# Exploring substitutions in a minibinder for a lipocalin-like protein

The target is a lipocalin-like domain-containing protein from Flavobacteriales.

Target sequence: MKISATKIKTLQVLLLLTCSLLSLSCDNNQKRTEIKQELLTGSWKDTSPSALHFTLFNDGTARSDNMKTLLYKNWSVKGNQITFTVESIGNGTSSTDKITYIVEKLTDKEMVLRSGESIYKYKKK

Starting binder: PPPPAAAVEIFGRMLKKNPKDAEKDKAAAAKLKAAADKDTYYYEYPYYYKDGGKKKKGYMYFLWKPQ

Backbone model:
């Protein structure tokens, strides 16, 4: 792409077009990746054969629905990422960690979370 | 049935940070297993780590209801 120095009309048009094109590309990422927290609230069933189900509450708390040794406790969203606070085996805070996933898909009925190369699919109950 | 893949990943990350936690989780898992109803699955997934140059073995404990 050449940046033209042809002054009045061409520069004005190129600046507007370039700015609009760059803004649309960049700003679309922000607006399209904004996670609506109302869609996240609810109960989710893992659609894999070995299921990890959980419920997310609108106050930022969470609950594991079928797992006794790994407990979801809290959730939060930043950009296109969801972070869970988890506890293992009901131990105190020494057995807690935060796990962050990329939200690749979110509808009122489906959610897809990514962790590196791993993909986890859920349907809302 | 195998334990949930997401839980295996999470437990793996937590034990990588504190590998000796596998030892202290045994008693808690046994207590939960004793209280579990009959449709609850139980699995001990081995985890290997080094402690002072020695290779040691612990377990991740999975207790869940398949749906």
């Amino acid at each position: 792409m050449k940046i033209s120095a042809t002054k009045i009309k061409t520069l004005q048009v190129l600046l507007l077009l370039t700015c609009s094109l760059l803004s649309l590309s960049c700003d679309n990422n922000q607006k399209r990746t904004e996670i609506k927290q109302e869609l996240l609230t609810g109960s989710w069933k893992d659609t894999s054969p070995s299921a990890l189900h959980f419920t997310l509450f609108n106050d930022g708390t969470a609950r594991s629905d079928n797992m006794k040794t790994l407990l979801y406790k809290n959730w939060s969203v930043k950009g296109n990422q969801i972070t869970f606070t988890v506890e293992s085996i009901g131990n105190g805070t020494s057995s807690t960690d935060k796990i962050t996933y990329i939200v690749e898909k979110l509808t009122d009925k489906e959610m897809v979370l990514r962790s590196g190369e791993s993909i986890y699919k859920y349907k809302k109950k | 049935p195998p334990p949930p893949a997401a839980a295996v990943e999470i437990f793996g990350r937590m034990l990588k940070k504190n590998p000796k936690d596998a030892e202290k989780d045994k008693a808690a898992a046994a207590k939960l297993k004793a209280a579990a109803d009959k449709d609850t699955y139980y699995y001990e997934y081995p985890y290997y780590y080094k402690d002072g140059g020695k290779k040691k073995k612990g377990y991740m404990y999975f207790l869940w209801k398949p749906q």

All structures and binding effects described here are computed predictions, not measurements.

## Methionine in place of Phe62

The binder's Phe62 rests against the target's Met67. Can methionine do the same job? The substitution is predicted to be neutral, so the starting design remains the reference. Methionine keeps the contact, suggesting that a ring is not essential.

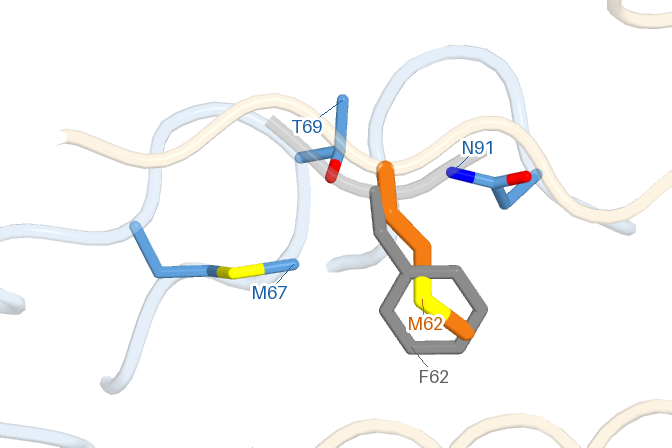
Methionine (orange) in place of Phe62 (gray), with target residues Met67, Thr69 and Asn91 in blue. These views use one predicted model apiece and draw its polar contacts as dashes; the description keeps to bonds found in a majority of the models.

## Substitutions at Pro3, Gly12, Asp21 and Ala22

What about histidine in place of Pro3, arginine in place of Gly12, alanine in place of Asp21 and phenylalanine in place of Ala22? Pro3's backbone hydrogen-bonds to target Ser50, Asp21 grazes target Ser94, and the others lack steady contacts.

This variant is expected to be a stronger binder and becomes the reference. Phe22 meets target Ser88 and Ala21 skims the surface, while His3 and Arg12 find no steady partner. The new packing may help, but no single substitution can be credited.

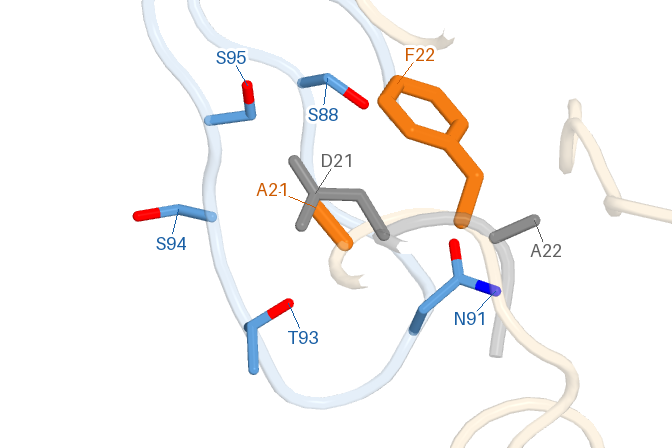
Alanine in place of Asp21 and phenylalanine in place of Ala22, near target Ser88, Asn91 and Ser95.

## Valine in place of Ala7

Is there room for valine where Ala7, in the binder's first helix, touches target Leu52? The change is predicted to be strongly deleterious. No reliable binding pose emerges, perhaps because the branched side chain crowds a close fit.

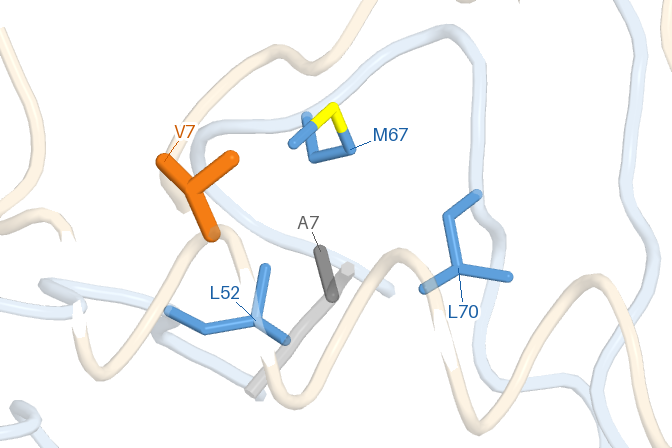
Valine in place of Ala7, overlaid on the reference pose beside target Leu52, Met67 and Leu70.

## Substitutions at Ala6, Arg13, Glu23 and Phe62

How does the binder take leucine in place of Ala6, glutamine in place of Arg13, aspartate in place of Glu23 and threonine in place of Phe62? The originals contact, respectively, the target's Tyr120, Asp97 through Ile99, Asn91 and Met67.

A much weaker binder is expected, with no dependable pose. Losing Arg13's salt bridge to target Asp97 is one of several possible causes.

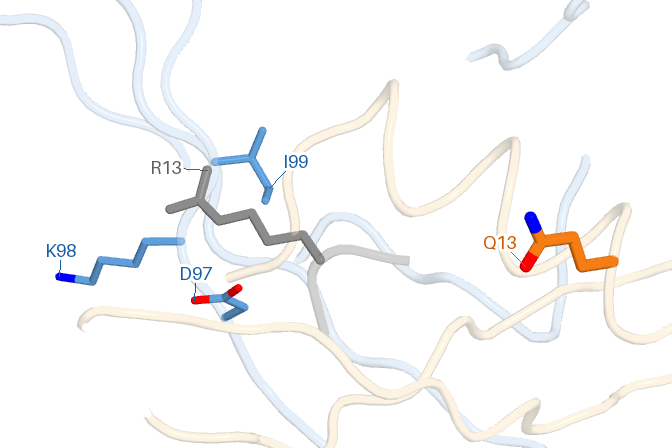
Glutamine in place of Arg13, overlaid on the reference pose beside target Asp97, Lys98 and Ile99.

## Substitutions at Met14, Ala21, Phe22 and Leu32

What follows from phenylalanine in place of Met14, aspartate in place of Ala21, and alanine in place of both Phe22 and Leu32? Met14 lies across target strand residues including Val86 and Asp97, Ala21 brushes target Asn91, Phe22 meets target Ser88, and Leu32 touches target Thr69 and Gly90.

The combination is predicted to be highly deleterious, and its placement is uncertain. Trimming two large hydrophobic side chains may remove needed support.

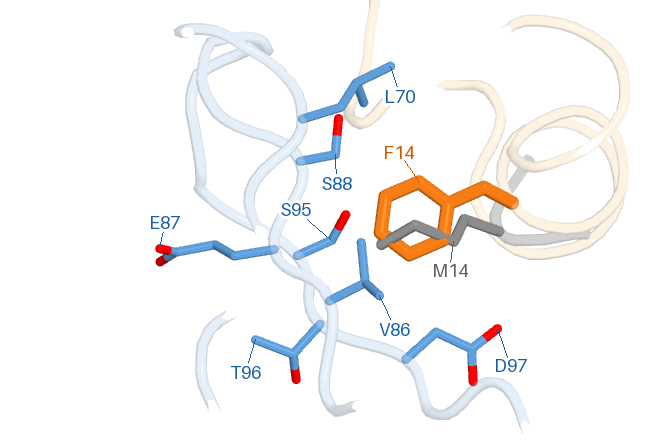
Phenylalanine in place of Met14, with target Leu70, Val86, Ser88 and Asp97.

## Glutamine in place of Asp25

Asp25, in the binder's second helix, sits against target Asn91. What does a longer, uncharged glutamine do? It is predicted to be beneficial, and this variant becomes the reference.

Gln25 hydrogen-bonds to the target's Ser88 and the backbone of its Thr69, and leans on its Ile89. The amide probably suits this spot because it reaches farther than aspartate and can donate hydrogen bonds as well as accept them.

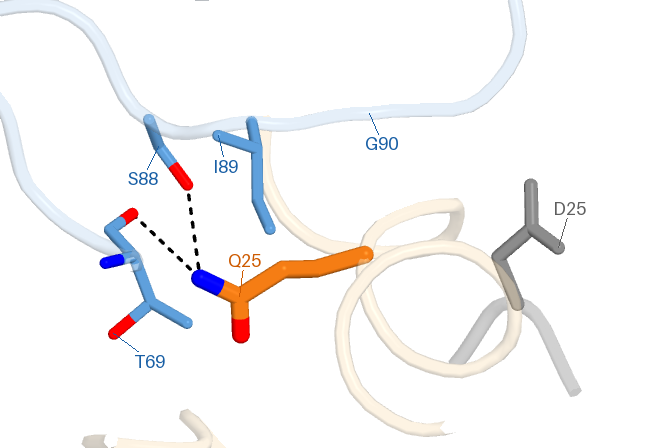
Glutamine in place of Asp25, with the earlier binder overlaid on the new pose near target Thr69, Ser88 and Ile89.

## Tyrosine in place of Phe62

Does adding a hydroxyl to Phe62, which lies against target Met67, matter? The tyrosine variant is expected to be a far weaker binder. That contact survives, but binder Gln25 loses its bond to target Ser88. Since methionine is tolerated, the hydroxyl's polarity or added length may be responsible.

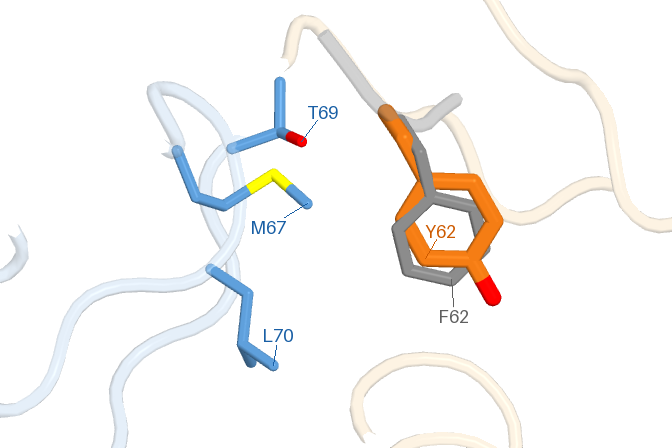
Tyrosine in place of Phe62, beside target Met67, Thr69 and Leu70.

## Tryptophan in place of Ile10

The binder's Ile10 nestles among the target's Leu70, Tyr72, Val86 and Ile99. How does tryptophan fare there? It is predicted to be severely deleterious. The binder adopts a different pose in which Trp10 has no steady contact, suggesting that the ring is too large for this hydrophobic patch.

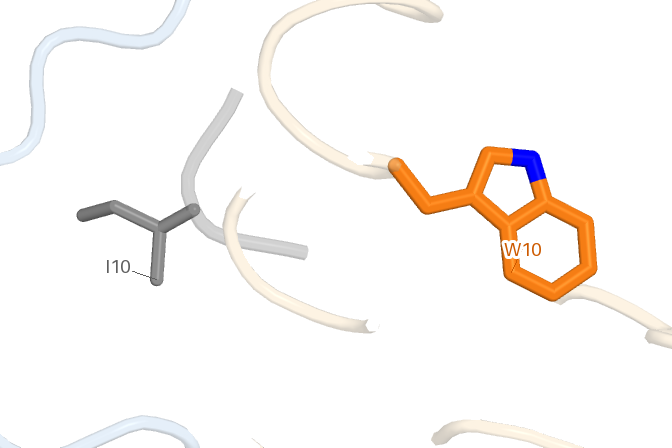
Tryptophan in place of Ile10, with the earlier binder overlaid on the new pose and no target residue close enough to draw.

## Substitutions at Lys17, Ala28, Trp64 and Pro66

What happens with threonine in place of Lys17, arginine in place of Ala28, phenylalanine in place of Trp64 and glutamine in place of Pro66? The originals contact the target's Asp97, Ile89, Met67 and His53, respectively.

The result is expected to be a much weaker binder, and it cannot be placed reliably. A lost salt bridge at position 17 or crowding at 28 could contribute.

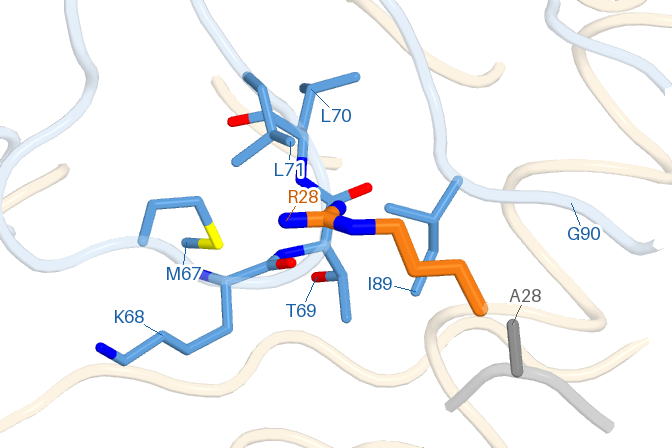
Arginine in place of Ala28, overlaid on the reference pose near target Lys68, Thr69 and Ile89.

## Glutamine in place of Pro66

Pro66 hydrogen-bonds through its backbone to target His53. What does glutamine do here alone? The effect is predicted to be neutral, and the reference keeps proline. The bond persists, presumably because it needs no particular side chain.

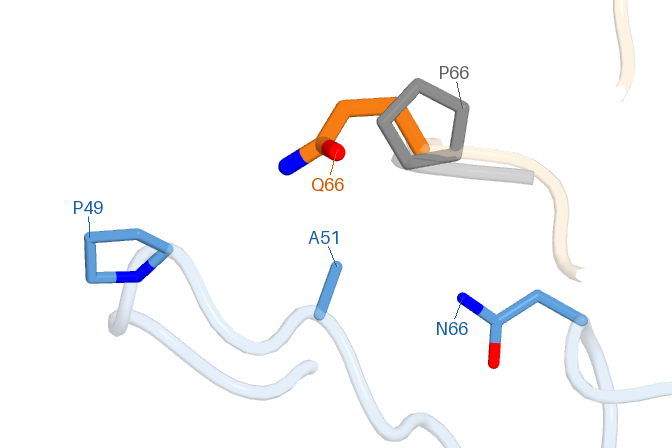
Glutamine in place of Pro66, with target Pro49, Ala51 and Asn66.

## Substitutions at His3, Phe22, Gln25 and Leu32

What about proline in place of His3, aspartate in place of Gln25, and alanine in place of both Phe22 and Leu32? His3 grazes target Pro49 and Ser50, while the others together engage the target's Lys68, Thr69, Ser88 and Ile89.

This set is predicted to be strongly deleterious. Neither alanine holds a contact, and Pro3 and Asp25 only skim the target, so lost packing and hydrogen bonds probably share the blame.

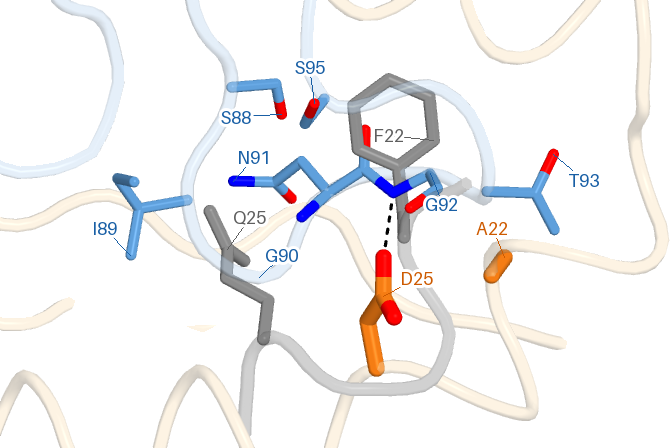
Aspartate in place of Gln25 and alanine in place of Phe22, near target Ser88, Ile89 and Asn91.

## Substitutions at Glu9, Leu32, Tyr61 and Lys65

How do leucine in place of Glu9, methionine in place of Leu32, phenylalanine in place of Tyr61 and arginine in place of Lys65 combine? Glu9 hydrogen-bonds to target Ser115, Ser118 and Tyr120, Leu32 touches target Lys68, and the other two bond through their backbones to target Thr69 and Asn66.

A far weaker binder is expected, without a trustworthy pose. Leucine cannot make Glu9's bonds, a plausible but unisolated cause.

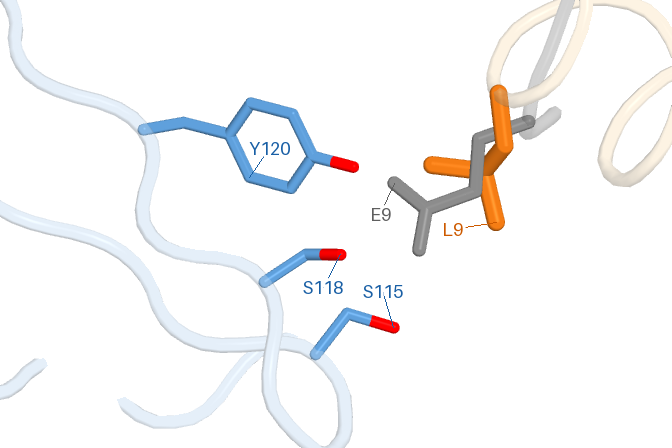
Leucine in place of Glu9, with target Ser115, Ser118 and Tyr120.

## Tyrosine in place of Lys17

Can tyrosine stand in for Lys17, which forms a salt bridge with target Asp97? The substitution is predicted to be highly deleterious. No convincing complex forms, which suggests that the charge pair helps position the first helix.

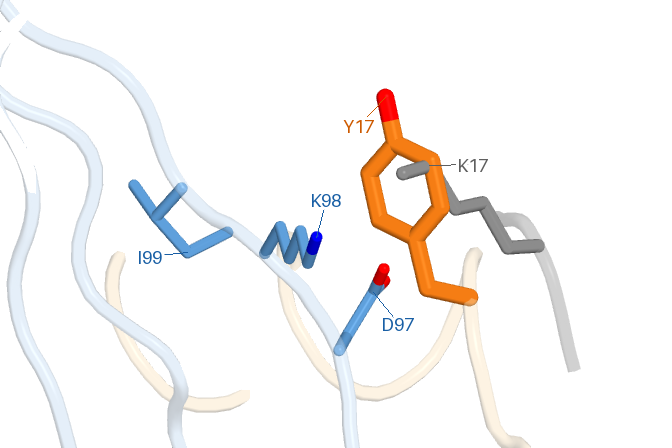
Tyrosine in place of Lys17, overlaid on the reference pose beside target Asp97, Lys98 and Ile99.

## Alanine in place of Leu63

Leu63, on a binder strand, presses against target Lys68 and bonds through its backbone to target Lys68 and Thr69. Is alanine enough? This variant is expected to be a much weaker binder. The backbone bonds remain, but the packing disappears, as does binder Gln25's bond to target Ser88. The side chain appears to matter too.

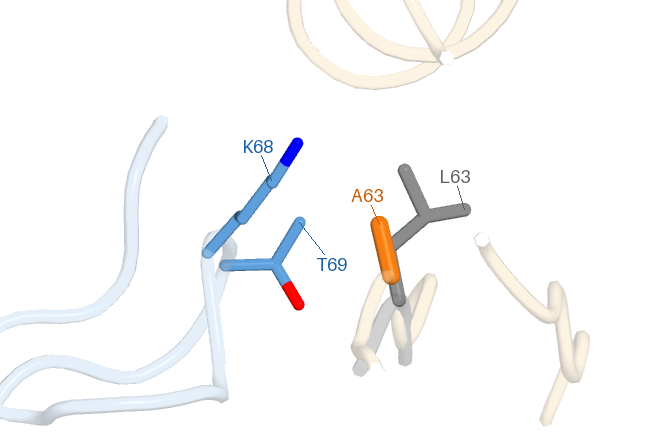
Alanine in place of Leu63, beside target Lys68 and Thr69.

## Leucine in place of Arg13

In the current reference, Arg13 lies on target Ile99 and hydrogen-bonds to target Ser115. Would leucine suit this spot? It is predicted to be deleterious. Leucine keeps the packing without the hydrogen bond, so arginine's polar tip probably contributes.

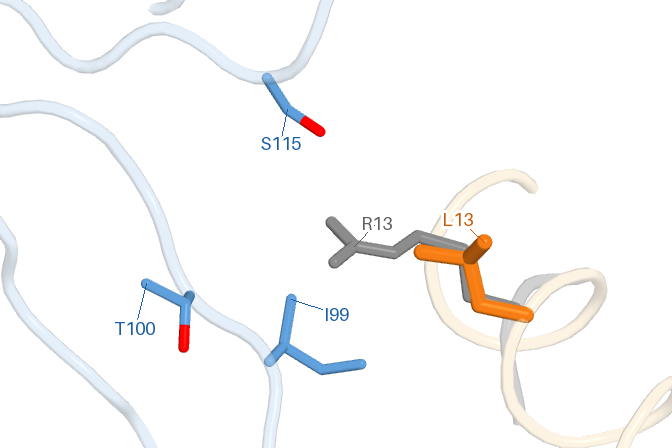
Leucine in place of Arg13, with target Ile99, Thr100 and Ser115.

## Histidine in place of Met14

What if histidine replaces Met14, which now touches the target's Leu70, Val86 and Asp97? A far weaker binder is expected. Histidine contacts target Asp97 and Ile99 but leaves Leu70 and Val86, likely because a polar ring suits them poorly.

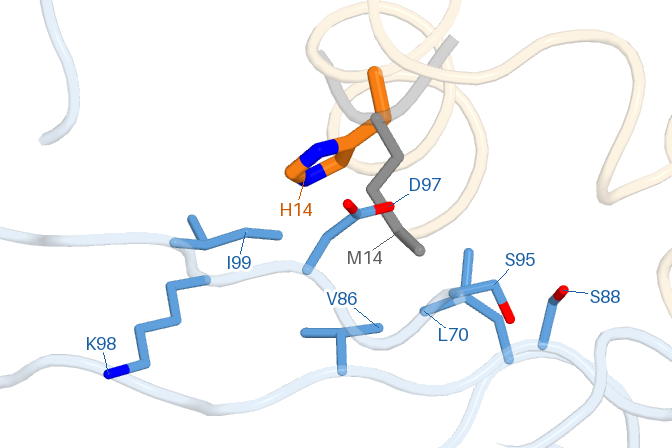
Histidine in place of Met14, among target Leu70, Val86, Asp97 and Ile99.

## Alanine in place of Leu32

Leu32 rests on target Lys68. What does shortening it to alanine do by itself? The change is predicted to be strongly deleterious. Ala32 has no steady contact, and binder Gln25 and Ala28 both lose target Ile89, hinting that leucine seats the second helix. This could also account for the earlier combinations containing Ala32.

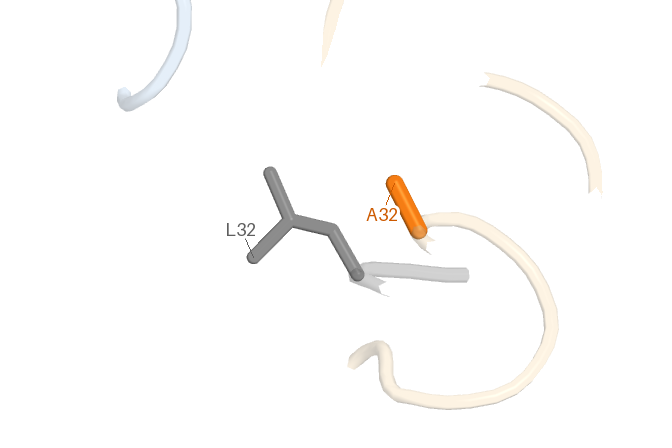
Alanine in place of Leu32, with the earlier binder overlaid on the new pose and no target residue near enough to draw.

## Phenylalanine in place of Met14

Can phenylalanine alone take over Met14's contacts with target Leu70, Val86 and Asp97? The variant is expected to be a weaker binder. It keeps those contacts and adds target Ser88, Ser95 and Thr96, so the contacts do not explain the result. Flexible methionine may simply fit better.

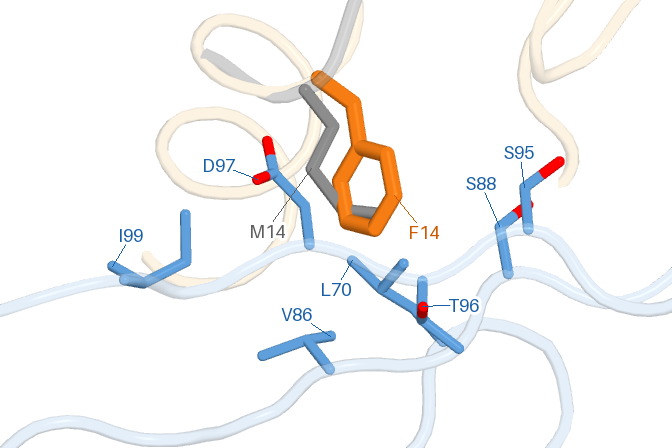
Phenylalanine in place of Met14, among target Leu70, Val86, Ser95 and Asp97.

## The resulting design and what the target wants

The best design carries histidine in place of Pro3, arginine in place of Gly12, alanine in place of Asp21, phenylalanine in place of Ala22 and glutamine in place of Asp25. It is expected to be a much stronger binder than the starting design, and its interface is confidently modelled.

Final binder: PPHPAAAVEIFRRMLKKNPKAFEKQKAAAAKLKAAADKDTYYYEYPYYYKDGGKKKKGYMYFLWKPQ

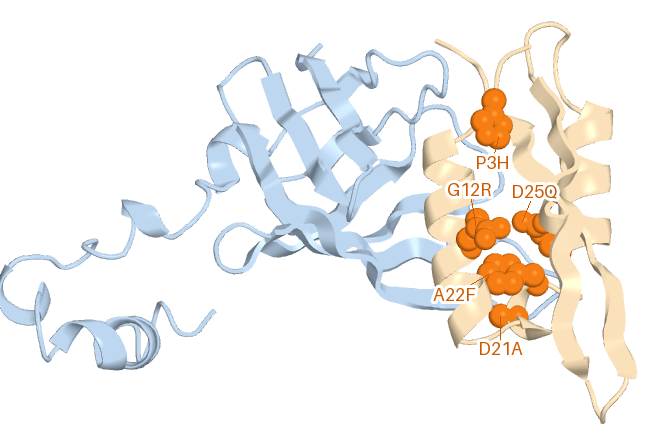
The final complex, with the target pale blue, the binder pale orange and the substituted side chains as orange spheres.

On the binder's first helix, the predictions favor a small residue at 7, isoleucine at 10 and flexible methionine at 14, the last two covering target Leu70 and Val86. Charged residues flank them: Lys17 for target Asp97, Arg13 for target Ser115 and, less certainly, Glu9 for target Tyr120.

Elsewhere, they favor glutamine at 25 to bridge target Thr69 and Ser88, and leucines at 32 and 63 against target Lys68. Binder position 62 accepts phenylalanine or methionine, and 66 accepts proline or glutamine. Phe22 may help, though it never changes alone.

The predictions argue against extra bulk at binder positions 7 and 10, rings at 14, removing the positive charges at 13 and 17, a hydroxyl at 62 and trimming either leucine to alanine.